# A nanobody against a plasmid stabilization protein

An exposed aromatic ring flanked by charged side chains poses an awkward problem for a binder. The ring invites a nonpolar cover, but covering it also strips water from its neighbors, which then need polar partners. A plasmid stabilization protein from Hyphomicrobiales presents such a site on a loop, with a helix and a β-strand nearby. The binder here is a nanobody (VHH).

Target sequence, possibly a single domain of the protein: MRVELAAKAESDLRDIALFIAADNPARAMSFYEELETACLELARFPERFQVIHSSDGAEIRRRVYGKYVILYRFFKIRIVVLRVVRGSINLDALFDGSDSEI

Starting nanobody: QVQLVESGGGLVQAGGSLRLSCAASGSTISTNDMGWYRQAPGKQRELVAAIYSDGDTYYADSVKGRFTISRDNAKNTVYLQMNSLKPGDTAVYYCNLVDPSSRNAYRYWGQGTQVTVSS

Here is the predicted structure of the unmutated complex.
Amino acid sequence: MRVELAAKAESDLRDIALFIAADNPARAMSFYEELETACLELARFPERFQVIHSSDGAEIRRRVYGKYVILYRFFKIRIVVLRVVRGSINLDALFDGSDSEI
Amino acid sequence: QVQLVESGGGLVQAGGSLRLSCAASGSTISTNDMGWYRQAPGKQRELVAAIYSDGDTYYADSVKGRFTISRDNAKNTVYLQMNSLKPGDTAVYYCNLVDPSSRNAYRYWGQGTQVTVSS
């Protein structure tokens, strides 16, 4: 089972860290590592998190981590983290015509 | 070589109980994640319960409060206690061992044990 971060998810992690670093650089680094670990941990029984969107046999699941949500696709033995966003974000706007952000 | 051997399946009436066992060899369960999956005919395999190496557990909503996963590290065995069984629990139950290493975690599967719940 392999976890892969899409380019937008990697950018999301960096943007979150930069936002926090304005006031607390040490916490920015530690939180980046927490989120990255939470993404990698998806390989440990990825079916435990809720499906929030399904299109053409592709399922997108959501893991809540604090005030953030990790959006990922799981199919067979592959996990692709699509986005890491604030939980207040309108998820419907993220899926405006596309299930993949790569 | 890692081997997982399930036992304890069978035929039981609705409302009854069964305890599944999964004996592991070739790997130590205390340092790995252990899971139970089930698959009914014509359905996708679903995760039922898991116990992580740190002792945390997960249960599918359909079995919460009825099923309990546990392990005995001395016997290198993981268990699934199934209470208040329903006909919808009828499936082949599979034990699964996952090395919690990052992206290349290997998964090992048992042969499965049949659970049949009659009404």

All structures and outcomes here are model predictions, and experiments might tell a different story. Residues are numbered sequentially along each chain, without an antibody numbering scheme. Each trial makes one or more swaps in the running best and is compared with it.

At the start, the target's F45 is surrounded by the binder's D33, Y37, L47, A50, Y52 and V98. Among the ring's charged neighbors, R44 forms a salt bridge with binder D33, E47 hydrogen-bonds to binder Y37, and R48 meets binder Y52 and Y58. The binder's CDR3 loop reaches the target's N-terminal strand at M1.

## The N-terminal strand

Trial 1 makes the swap N104Y in CDR3, where the asparagine only grazes the target's M1 and R2. The variant scores about level with the starting design, which remains the running best. Y104 lies against R2 and forms a backbone hydrogen bond with M1, while binder A105 picks up the target's A43. These additions may be too peripheral to matter much.

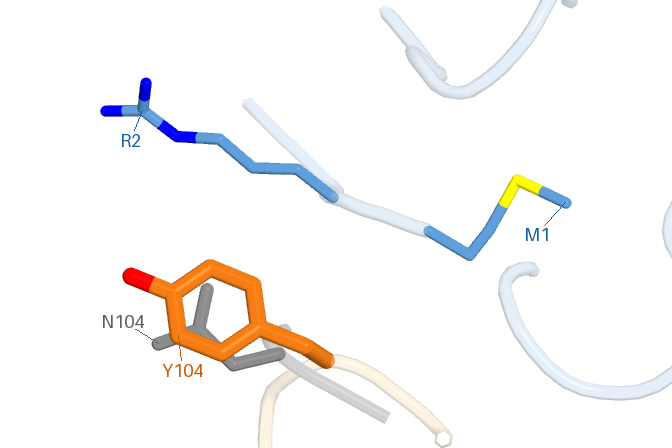
N104Y beside the target's M1 and R2, with the old side chain in gray, the new one in orange and target residues in blue. Dashes in these pictures mark polar contacts in a single prediction; some don't hold up in repeat predictions, and the text doesn't count them.

## Around the F45 ring

Trial 2, A50G, removes a CDR2 methyl group that rests on the target's F45. The result scores above the starting design and becomes the running best. G50 hardly reaches the ring, and binder Y37 and V98 lose their contacts with it too. Meanwhile, binder S53 gains a hydrogen bond to R44, and binder R107 trades its hydrogen bond to the A43 backbone for a salt bridge with E47. The extra room probably lets the loop settle where its charged residues are better paired.

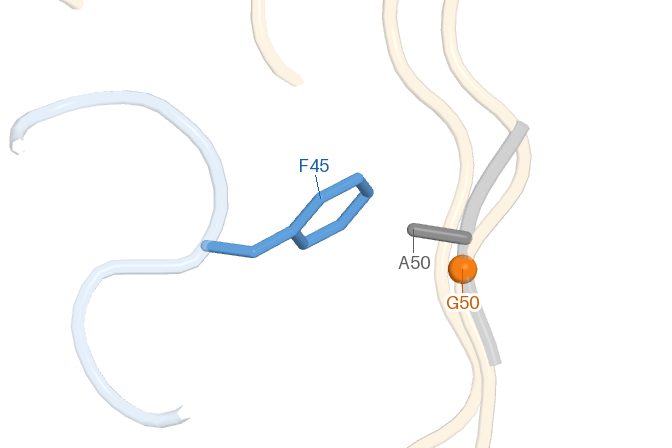
A50G next to the target's F45.

In trial 3, Y52F takes the hydroxyl off a CDR2 tyrosine that leans on the target's R44 and F45 and hydrogen-bonds to R48. It scores much the same as the running best and is not kept. F52 lies against all three residues without the hydrogen bond, suggesting that the ring does most of the work. Aromatic faces suit both another ring and the flat guanidinium group of arginine.

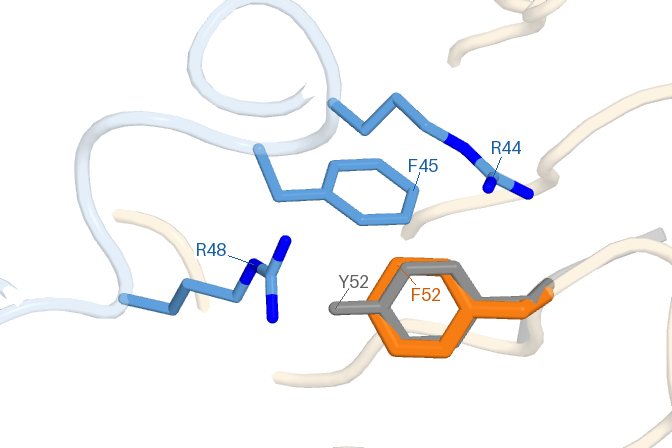
Y52F with the target's R44, F45 and R48.

Trial 4 tries G35R in CDR1, at a glycine just within reach of the target's F45. This scores far below the running best, and the model finds no reliable placement for the binder. A long, charged side chain probably cannot fit so close to the ring.

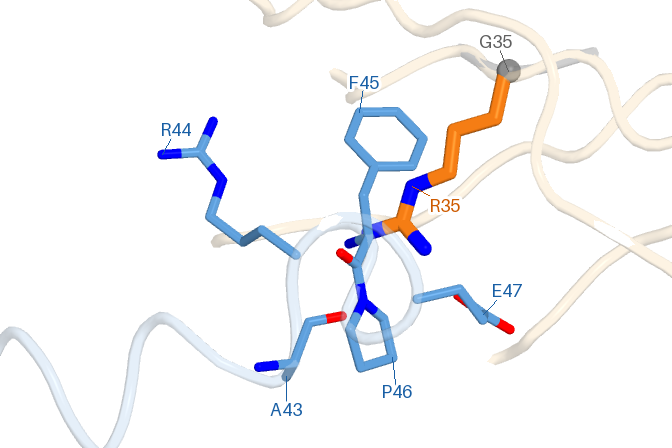
G35R laid onto the earlier design's pose, with the target's A43, R44, F45, P46 and E47.

## The charged neighbors

Trial 5 is R107W, replacing the CDR3 arginine that touches the target's M1 and pairs with E47. The variant scores below the running best, with its position on the target uncertain. Tryptophan could offer M1 a nonpolar surface, but it cannot balance the glutamate's charge, which may account for the drop.

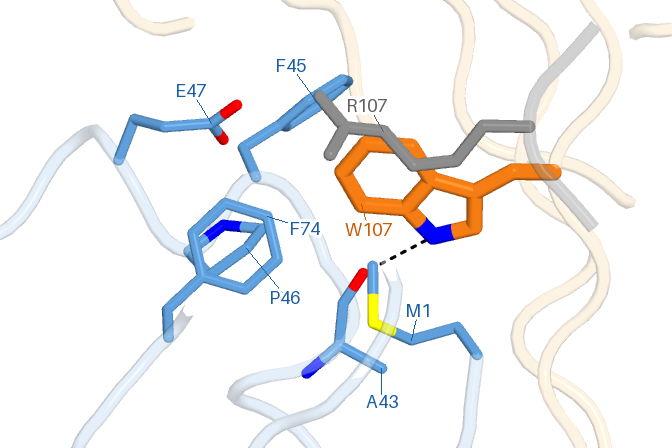
R107W with the target's M1, A43, F45, P46, E47 and F74.

Trial 6 makes the swap D33I in CDR1, where the aspartate forms a salt bridge with the target's R44 and also touches F45. It scores far below the running best, and no dependable complex emerges. Isoleucine might seem a natural companion for the ring, but it likely leaves R44 without a counter-charge while adding branched bulk.

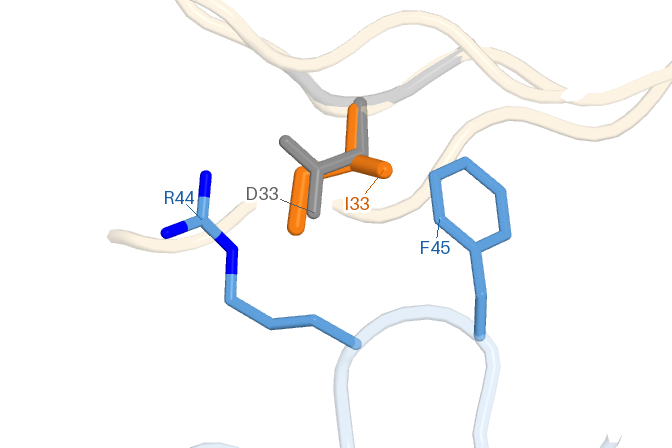
D33I laid onto the earlier design's pose, near the target's R44 and F45.

## CDR2 and the residues around it

Trial 7 combines Y52W, S53D, Y58I and N96L. In CDR2, Y52 meets the target's R44, F45 and R48, S53 hydrogen-bonds to R44, and Y58 rests against R48; N96 in CDR3 skims F45. Together the swaps score far below the running best, and the binding arrangement is unresolved. Reshaping so many partners of the loop may spoil the fit, but no single swap can be blamed.

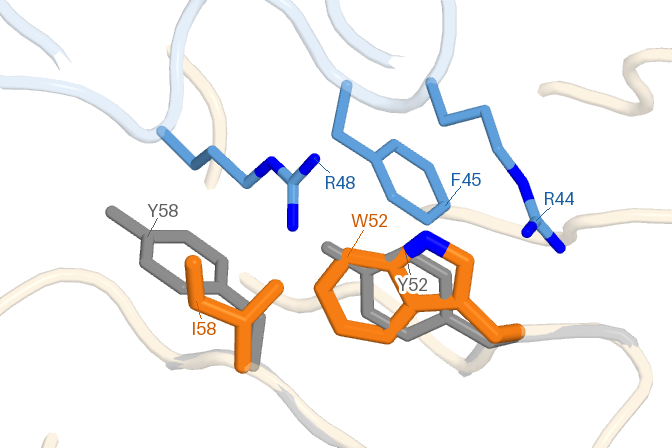
Y52W and Y58I laid onto the earlier design's pose, with the target's R44, F45 and R48.

Trial 8, G50V, places a branched side chain where glycine makes only glancing contact with the target's F45. The variant scores below the running best. V50 touches the ring, binder Y37 and V98 regain it, and A105 reaches A43. However, binder Y52 and S53 lose their contacts with R44, and A105 loses its backbone hydrogen bond to M1. Valine seems to gain nonpolar contact by pushing the rest of the interface out of register.

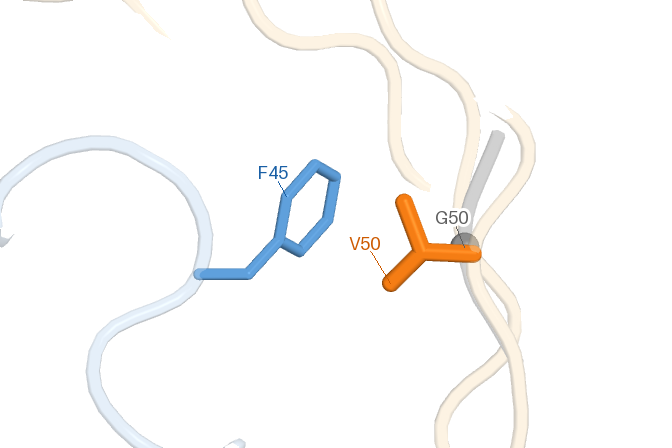
G50V beside the target's F45.

Trial 9 puts leucine at that same glycine on the fringe of F45, as G50L. It scores far below the running best and cannot be placed with confidence. The order at binder position 50 thus runs glycine, alanine, valine, leucine, worsening with size, as expected if the target's ring needs the space.

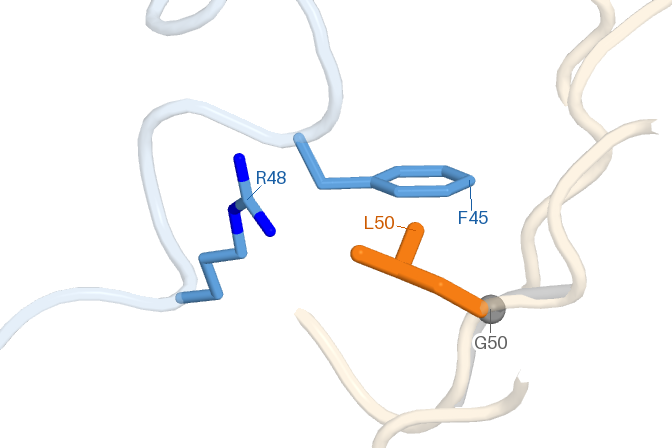
G50L laid onto the earlier design's pose, with the target's F45 and R48.

## Where CDR2 and CDR3 meet the target

Trial 10 brings together Y52F, P100V, S102G and N104Y. Beforehand, Y52 contacts the target's R44, F45 and R48, P100 brushes R44, S102 has no lasting contact, and N104 makes a backbone hydrogen bond with M1. The combination scores above the running best, so all four swaps carry forward.

F52 keeps the same three partners, V100 rests against R44, G102 stays clear of the target, and Y104 lies on R2. Binder Y37 and V98 also return to F45. Y52F and N104Y each made little difference alone, the latter in an earlier background. Replacing proline and adding glycine could let CDR3 settle differently, but the gain can only be credited to the group.

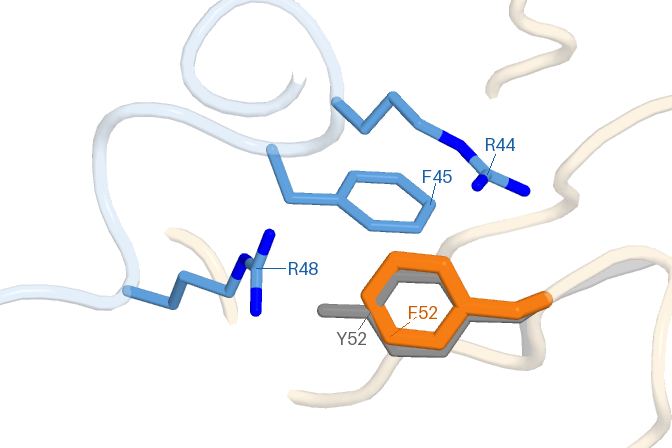
Y52F with the target's R44, F45 and R48.

Trial 11 makes the swaps M34W, F52L, N96Y and A105W. Binder M34 and N96 sit at the margin of the target's F45, F52 spans R44, F45 and R48, and the A105 backbone bonds to M1. This set scores far below the running best, without a trustworthy pose. Three side chains grow while one aromatic ring is removed, so crowding and lost contact are both plausible, and the trial cannot separate them.

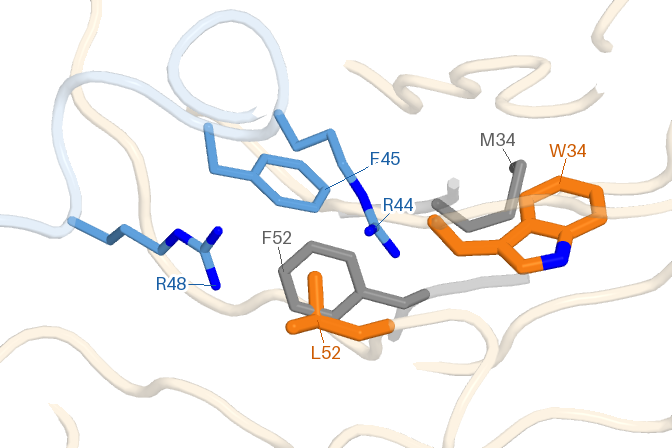
F52L and M34W, with the target's R44, F45 and R48.

Trial 12 introduces a charge into CDR2 with I51E, at a residue only marginally in touch with the target's F45. It scores on a par with the running best, which stays unchanged. E51 is similarly distant from the ring, and neighboring S53 loses its hydrogen bond to R44. This side chain probably points away from the interface, and that hydrogen bond appears dispensable here.

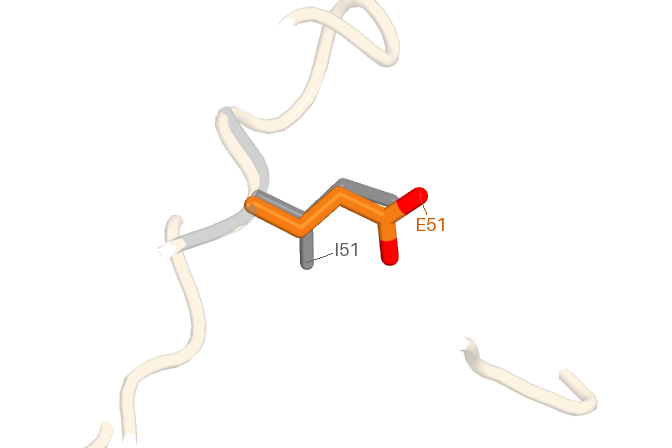
I51E, with no target residue close enough to be drawn.

## The CDR3 loop

Trial 13 reverses a charge with D99R, at a binder position that has no steady contact with the target. The variant scores above the running best and takes its place. R99 has no steady contact either, but binder R103 now forms a backbone hydrogen bond with the target's V3, and A105 touches A43. The effect looks indirect, perhaps a change in CDR3's shape that aligns it with the N-terminal strand.

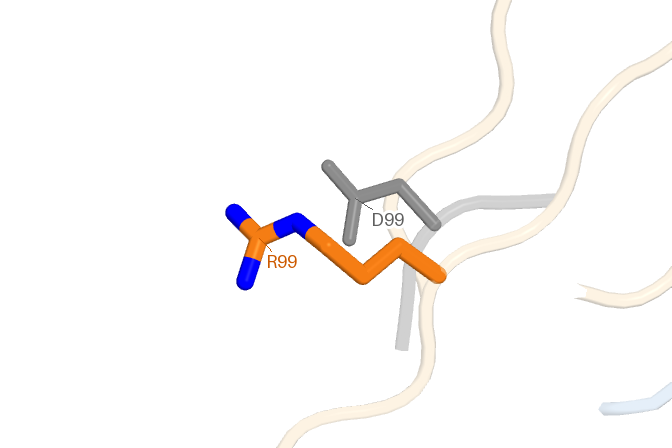
D99R, with no target residue near enough to be shown.

Trial 14, V98A, trims a CDR3 valine that sits against the target's F45. It scores above the running best and is carried forward. A98 makes no lasting target contact, and binder Y37 again loses the ring, while binder R103 adds close contact with V3. The smaller residue may let CDR3 lie closer to the strand, though the contacts alone do not establish why this outweighs the losses at F45.

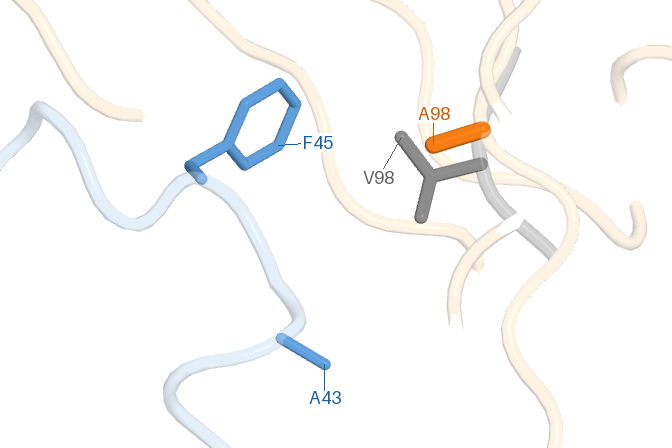
V98A with the target's A43 and F45.

## The CDR2 face

Trial 15 is I51W, at the isoleucine that scarcely reaches the target's F45. The design scores far below the running best, and its docking is uncertain. Since glutamate was tolerated here, size is the likelier problem: tryptophan may distort the binder's own CDR2.

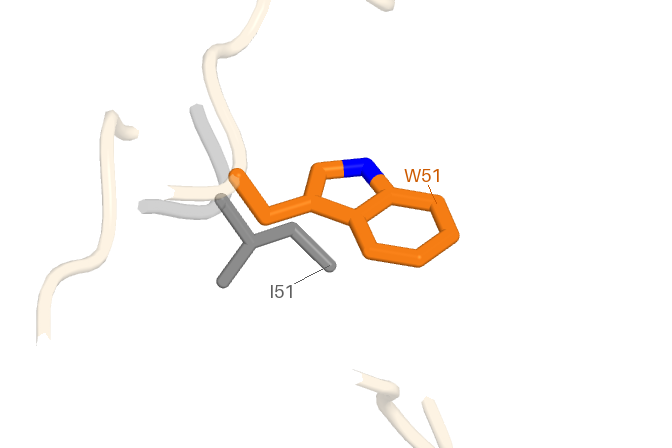
I51W, with no target residue within drawing range.

Trial 16 makes F52L alone, changing the ring that lies against the target's R44, F45 and R48. It scores below the running best and is set aside. L52 keeps R44 and F45 but loses R48, while binder Y37 regains F45. Tyrosine and phenylalanine both reach R48, so a flat aromatic side chain probably spans this patch better than leucine can.

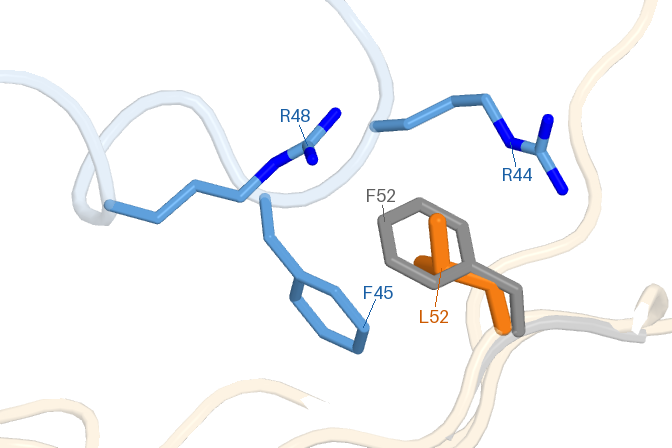
F52L with the target's R44, F45 and R48.

## What this target wants from a binder

The overall best is the design from trial 14, carrying A50G, Y52F, V98A, D99R, P100V, S102G and N104Y. It scores far above the start, and its interface is predicted with confidence.

Final nanobody: QVQLVESGGGLVQAGGSLRLSCAASGSTISTNDMGWYRQAPGKQRELVAGIFSDGDTYYADSVKGRFTISRDNAKNTVYLQMNSLKPGDTAVYYCNLARVSGRYAYRYWGQGTQVTVSS

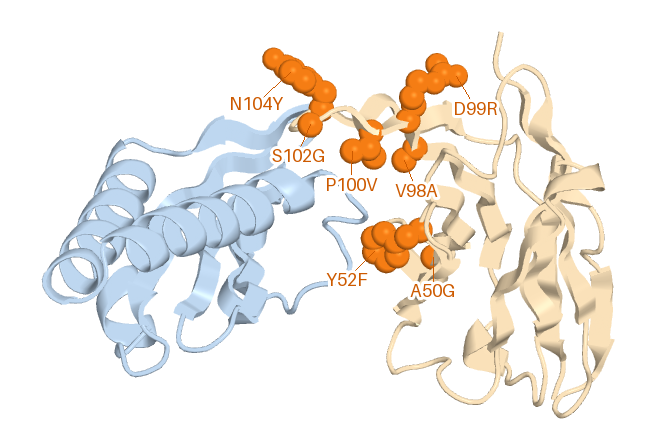
The whole final complex, with the target in pale blue, the binder in pale orange and side chains that differ from the start as orange spheres.

The predictions favor a roomy seat for the target's F45, with glycine at binder position 50, alanine at 98, and phenylalanine or tyrosine at 52 spanning R44, F45 and R48. They also favor charged partners on either side: binder D33 for R44 and binder R107 for E47. Binder Y37, L47, S53, Y58 and V100 complete the modelled contact with this loop, though none was tested alone.

Along the target's N-terminal strand, the favored arrangement has binder R103 and A105 making backbone hydrogen bonds to V3 and M1, with Y104 against R2. Arginine at binder position 99 appears to help indirectly.

The predictions argue against large side chains at binder positions 35, 50 and 51, nonpolar replacements for either salt bridge, and leucine in place of the ring at 52. Extra contact with F45 is not favored when it costs the binder its fit to the surrounding charges and the strand.